# Minibinder replacements against a Succinivibrionaceae cellulose synthase

The starting design is a 70-residue minibinder that rests a helix and a strand edge against a cellulose synthase from Succinivibrionaceae, possibly just one domain of it.

Target: MSRFFQDIRASSKGFLDLVSIMMKMMEANASKNDVCDFIYEAGLKLSEEYPVHVTDSLSRLNLEMNDILEDLGFGVVTLSDEGDNLKINLRQVPECTDKSYADNFLELFSVLLCGLYKGWFEQTGAPNALKCVVVTLKPQEVVLALKA

Starting design: MKLSKSFEIRGLKYIDENGEERIAKDETLSGEVKEEDGFYIINVRSGDEEQIAAFPTSNILFQIFLRLLQ

Modelled complex:
């Protein structure tokens, strides 16, 4: 039984590689800004397909987000109130097979994540003036921030 | 506390002046935020209609969002 679920997760590698091919094609046919806008909007739409419901507790919202991220295969999040921003620390972010594209994949995927978290925080009541931005982009750690 | 500018909100639960729970759909927060009897009290605008809305001070996410807007 557990081997079967491991095999299901391995099969999602093919979809990540398909996504990376689509990213490459978009970059070849559109400006970087247009590609990022498209991917960000996809993140927003993804938040609508997988909504959150916790509206009043950061720690409980963090738990709910991690349940959804596990189903999506998008890693693990830790939310932290830093005072002047809300830190979104992401670990185990997906990667494609093509190592020569790994940095570009991570960059574009972080834009999708900005859309996803922006959409999720709006569902919990965050005003639209608060933006989700990339702060740190490393192979093993992506940090976003919600701030004015 | 005073909001420096008006902000659009969606998805935020609040208590209206009739004591009923509502979910913001494309409403604007504006003006002064007062703290009274365990609630934040603020104006909410929907189109041309204004009302007073209450948010529990125990809502940690709302506290964070208010602070980030400053």
């Amino acid at each position: 039984m557990s081997r079967f679920f491991q095999d299901i997760r391995a099969s999602s590698k093919g979809f990540l590689d398909l996504v990376s091919i689509m990213m490459k094609m978009m970059e070849a046919n559109a400006s970087k800004n247009d590609v990022c806008d498209f991917i960000y909007e996809a993140g927003l739409k993804l938040s609508e397909e997988y909504p959150v419901h916790v509206t009043d507790s950061l720690s409980r919202l963090n738990l709910e987000m991690n349940d959804i991220l596990e189903d999506l295969g998008f890693g693990v999040v830790t939310l932290s109130d830093e005072g002047d921003n809300l830190k979104i620390n992401l670990r185990q972010v997906p990667e494609c097979t093509d190592k020569s594209y790994a940095d570009n994949f991570l960059e574009l995927f972080s834009v999708l994540l900005c859309g996803l978290y922006k959409g999720w925080f709006e569902q919990t009541g965050a005003p639209n003036a608060l933006k989700c931005v990339v702060v740190t982009l490393k192979p093993q750690e992506v940090v976003l921030a919600l701030k004015a | 506390m005073k909001l420096s500018k008006s902000f659009e909100i969606r998805g935020l639960k609040y208590i209206d002046e009739n004591g009923e729970e509502r979910i913001a759909k494309d409403e604007t927060l504006s003006g002064e935020v007062k703290e009274e009897d365990g609630f934040y009290i603020i104006n909410v605008r929907s189109g041309d209609e204004e009302q007073i809305a209450a948010f529990p001070t125990s809502n940690i996410l709302f506290q964070i969002f208010l602070r980030l807007l400053q």

Binder helix residues L61, F65, L68 and L69 pack across target residues 55–61, 84–85 and 121–130, while binder R67 forms a salt bridge with target D81. Binder E8 and I60 make backbone hydrogen bonds with target N128 and D56, respectively.

All structures and effects on binding here are computed, not measured. Each mutant is compared with the template, the best design up to that point. Replaced positions are always the binder's, and the residues they contact are the target's.

## F to Y at position 65

F65, on the helix, packs against target F121, G125–P127, L130 and L146. With tyrosine, the binder's predicted hold tightens, and this mutant becomes the template. Y65 gives up F121 but keeps the other contacts, and its new hydrogen bond to T124 probably explains the gain.

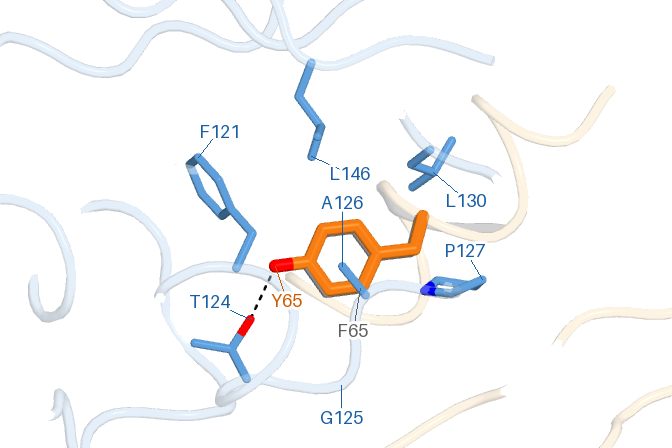
F to Y at position 65 near T124 and P127, with the old side chain gray, the new one orange and target residues blue. The close-ups each come from a single predicted structure, whose polar contacts are dashed; the text counts only contacts that most of the models share.

## L to M at position 61, L to W at 68

Helix residue L61 touches target T55–L58, L61 and T124, while L68 touches D84, N85 and L130. The pair is likely a setback. W68 hydrogen-bonds to D81, but the pose shifts, M61 moves toward F121, and binder E8 loses its bond to N128. The new side chains may not fit the original arrangement.

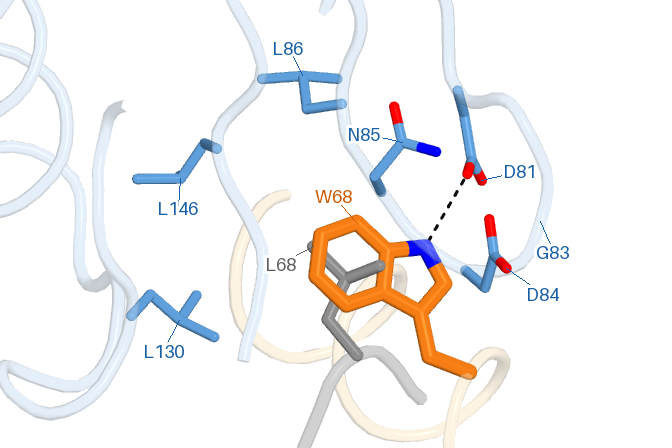
L to W at position 68, with target D81, L86 and L130.

## L to Q at position 68

L68 packs partly on the target's hydrophobic L130. Glutamine leaves the predicted hold looser than the template's. No reliable pose emerges, but a polar amide is plausibly a poor partner for L130.

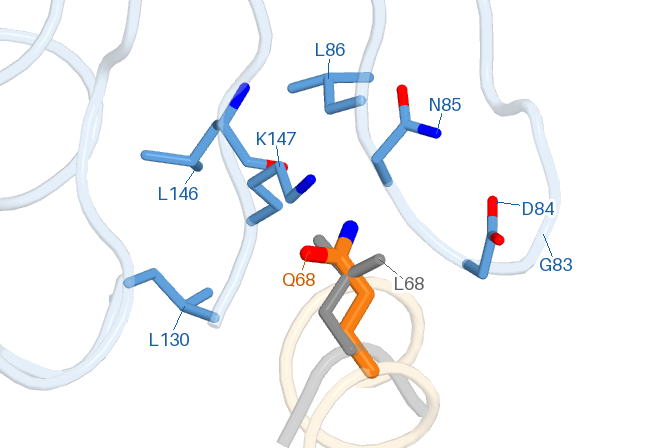
L to Q at position 68, with target D84, N85 and L130.

## E to K at position 8, R to L at 67, L to E at 68, L to A at 69

E8 pairs with target N128, R67 binds D81 and G83, and both leucines touch L130. This binder is predicted to bind far worse. Its placement is uncertain, though losing both a salt bridge and hydrophobic bulk could be responsible.

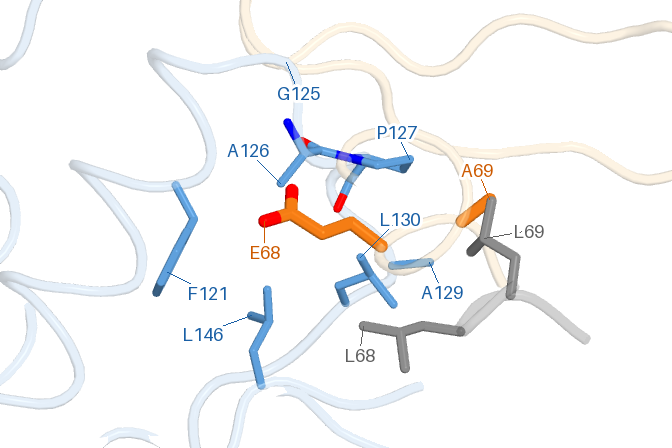
L to E at position 68 and L to A at 69, laid onto the earlier pose near target P127 and L130.

## E to N at position 8, S to R at 58, L to Y at 61, I to Y at 64

E8 bonds to target N128, loop residue S58 grazes D56, L61 lies against T55–L58, and I64 touches D81. With these replacements, the modelled hold loosens sharply. No dependable pose results, so crowding by the tyrosines is only a guess.

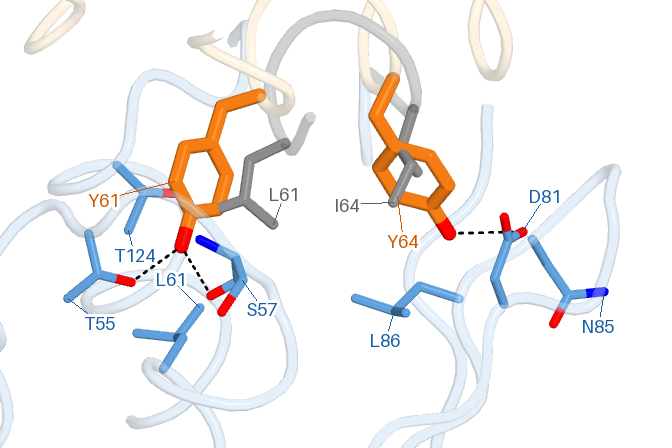
L to Y at position 61 and I to Y at 64, with target T55, L61 and D81.

## A to S at position 54, L to I at 69

Strand residue A54 has no consistent target contact, while helix residue L69 packs on P127 and L130. The pair is likely a large improvement, and it becomes the template.

S54 stays off the target and I69 keeps the same partners. Elsewhere, binder I9 reaches G125, and R10 and G11 engage E122, while binder L12 leaves G125 and Y65 leaves L130. Better seating of the strand edge may explain the gain, but neither replacement can be credited alone.

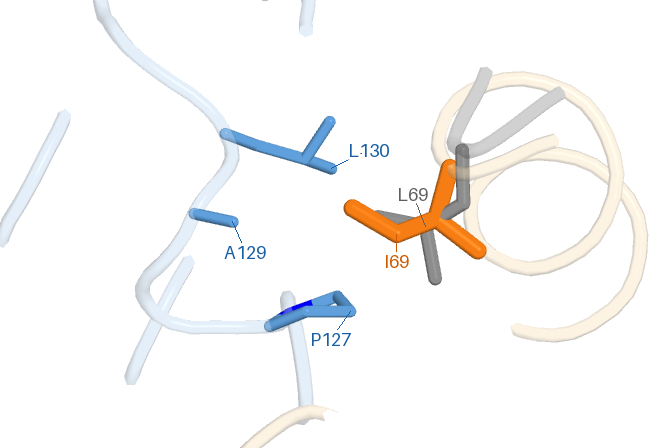
L to I at position 69, with target P127, A129 and L130.

## R to Y at position 10

R10, in a loop, forms a salt bridge with target E122. Tyrosine leaves the predicted hold far looser. The model cannot place this mutant with confidence, but losing the positive charge beside E122 is a likely cause.

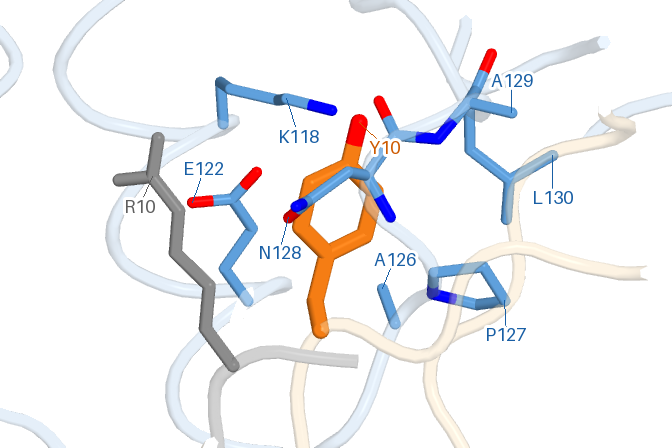
R to Y at position 10, laid onto the earlier pose near target E122 and N128.

## L to Q at position 12, L to F at 68

Strand residue L12 now has no regular partner, and L68 touches target D84, N85 and L130. The binder ends up with much weaker predicted binding. Q12 reaches G125 and F68 adds G83 and L86, but binder R10 and G11 lose E122. That loss may outweigh the added packing.

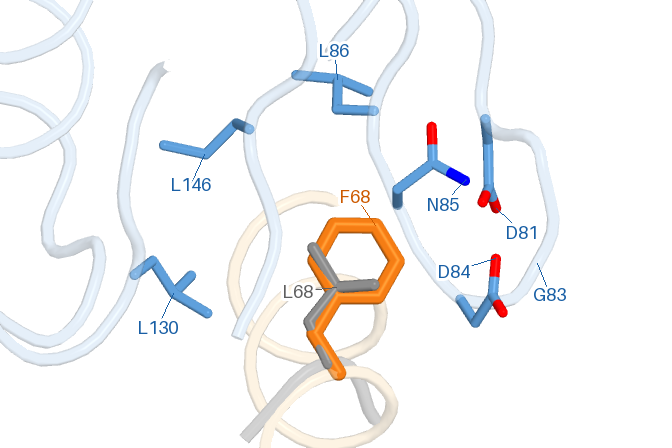
L to F at position 68, with target G83, L86 and L130.

## I to M at position 9, R to K at 10, G to R at 11, Y to W at 65

I9 packs on target G125 and P127, R10 pairs with E122, G11 makes backbone bonds to E122 and G125, and Y65 bonds to T124. With these replacements, the predicted hold tightens, giving a new template.

M9 keeps P127, and K10 keeps the salt bridge while adding a backbone hydrogen bond to N128. R11 retains the G125 bond and packs on Q123. W65 gives up the T124 bond but adds L86, F121 and L130. Fuller coverage of this hydrophobic patch may help, though its share cannot be separated.

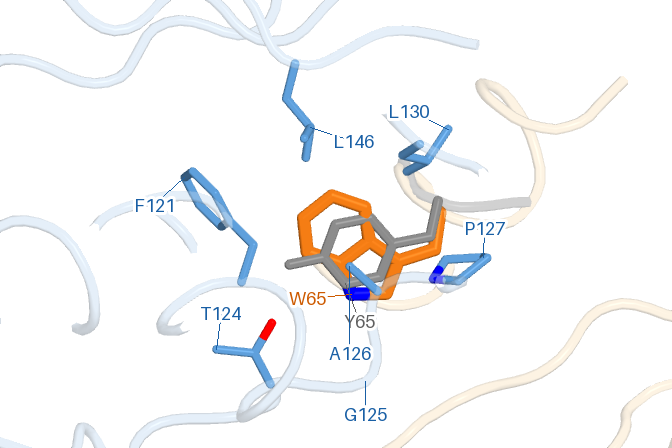
Y to W at position 65, with target F121, L130 and L146.

## M to L at position 9, K to R at 10, W to F at 65, R to F at 67

M9 touches target P127, K10 binds E122, W65 covers the hydrophobic patch, and R67 binds D81. This set is likely a major setback. L9 and R10 only brush the target, F65 misses L86, and F67 finds no lasting partner. Losing the salt bridges probably contributes.

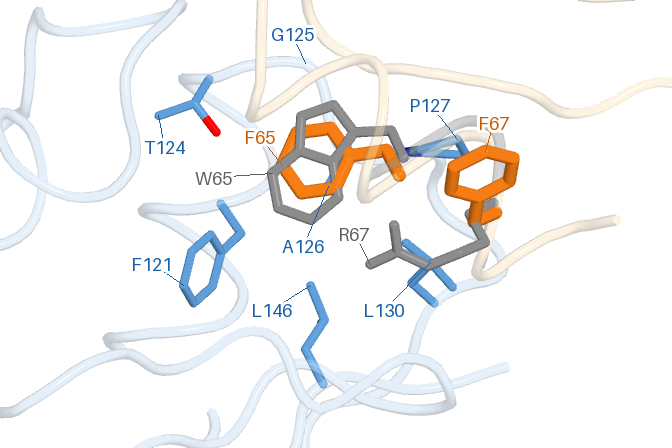
W to F at position 65 and R to F at 67, with target F121, P127 and L130.

## E to Y at position 8, L to Y at 61

E8 bonds to target N128, and L61 sits against T55–L58 and target L61. The tyrosines leave the computed hold much looser. Y8 keeps its bond and Y61 bonds to the backbone of V54 and S57, but binder N59 and I60 lose D56. The larger ring at 61 may push them away.

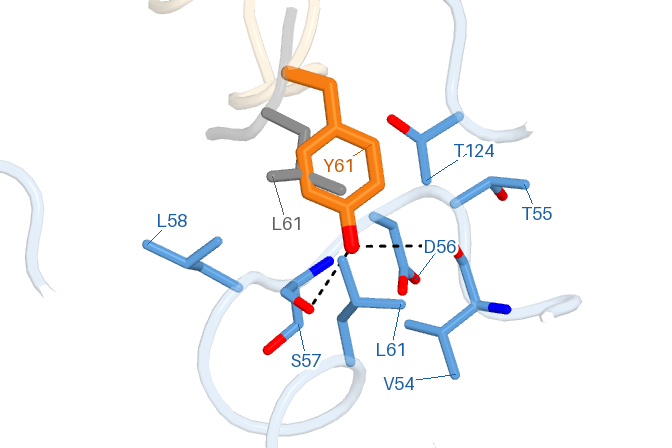
L to Y at position 61, with target V54, D56 and S57.

## M to V at position 9, L to Y at 61

M9 rests on target P127, and L61 on the stretch around D56. This binder is expected to bind far worse. V9 keeps P127, while Y61 moves toward F121 and T124. Binder I60 again loses its D56 bond, which points to tyrosine fitting poorly here without isolating it.

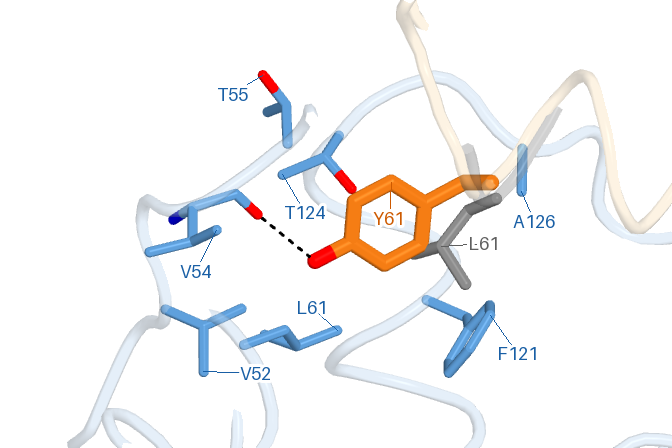
L to Y at position 61, with the old binder laid onto the new pose near target T55, F121 and T124.

## N to T at position 59

N59, just before the helix, packs on target D56. With threonine, the predicted hold loosens greatly. T59 still touches D56, and although binder M9 loses P127, new hydrogen bonds appear elsewhere. The contacts do not explain the drop.

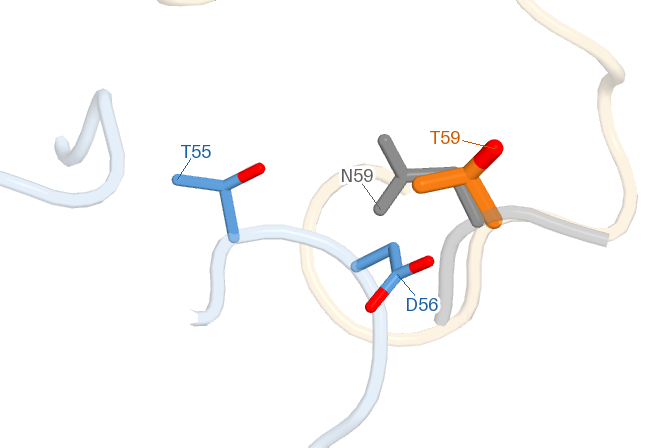
N to T at position 59, with target T55 and D56.

## K to R at position 10, R to G at 11

K10 binds target E122 and N128, while R11 contacts Q123 and G125. Restoring the earlier residues is likely a large setback. Both now only skim the target, and binder K13 loses T55. Since R10 and G11 bound E122 in an earlier template, their fit seems to depend on the surrounding residues.

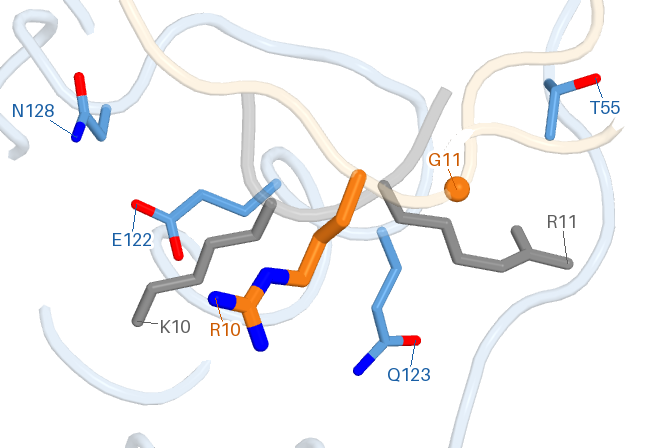
K to R at position 10 and R to G at 11, with target E122, Q123 and N128.

## N to M at position 59

N59 lies against target D56. Methionine leaves the predicted hold far looser. M59 keeps that contact, but binder K10 loses N128 and K13 loses T55. Given the threonine result, asparagine may help shape the start of the helix, a role it often plays.

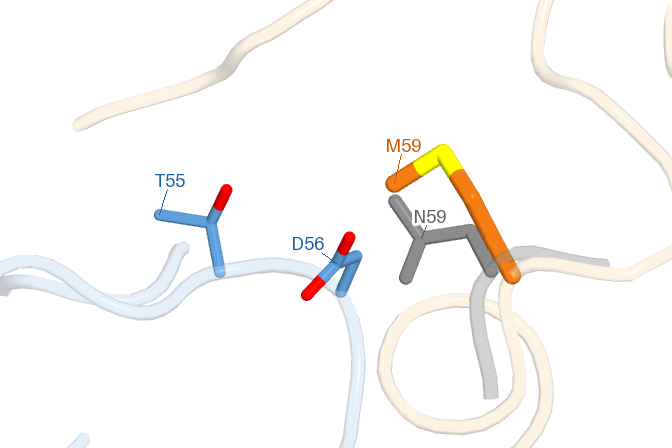
N to M at position 59, with target T55 and D56.

## E to P at position 8

E8, on the first strand, pairs with target N128 through its backbone. With proline, the binder ends up binding much worse in the model. P8 keeps the bond, but binder K10 loses its own to N128. Proline's rigid ring may distort the strand.

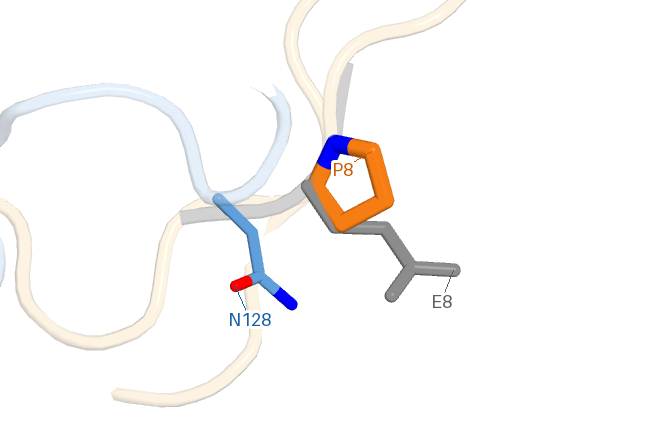
E to P at position 8, with target N128.

## I to E at position 64

Helix residue I64 packs against target D81. With glutamate, the predicted hold loosens sharply. There is no trustworthy pose, but repulsion from the acidic D81 is a plausible reason.

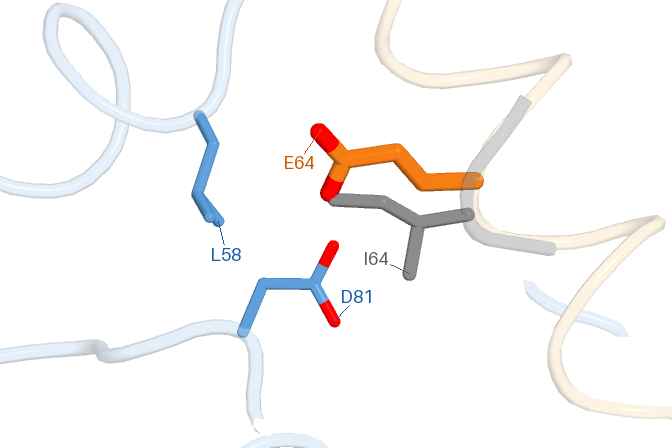
I to E at position 64, with target L58 and D81.

## What the target wants from a binder

The best design overall carries M9, K10, R11, S54, W65 and I69. It is predicted to bind far better than the start, with a confidently modelled interface.

Final design: MKLSKSFEMKRLKYIDENGEERIAKDETLSGEVKEEDGFYIINVRSGDEEQIASFPTSNILFQIWLRLIQ

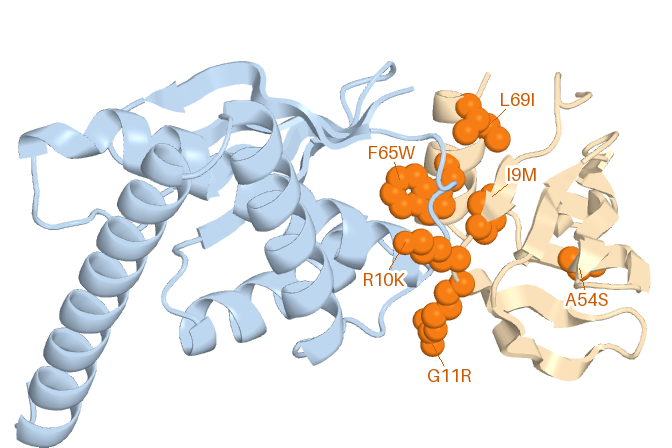
The final complex, with the target pale blue, the binder pale orange and side chains that differ from the start as orange spheres.

On the binder's helix, the predictions favor a large aromatic at 65 for the target patch around F121, P127 and L130. Tyrosine outranks phenylalanine there, and tryptophan appears in the best combination. Aliphatic residues suit 61, 64, 68 and 69. Every mutant with an aromatic at 61 or 68 fares worse, although each carries other replacements too.

Around this core, the predictions favor positive side chains at binder positions 10 and 67, facing target E122 and D81, with K10 and R11 kept together. They also favor keeping binder N59 and the backbone bonds from binder 8, 11 and 60 to target N128, G125 and D56. They disfavor proline at 8, tyrosine at 10, glutamate at 64, glutamine at 68, and extra packing that comes at the cost of these anchors.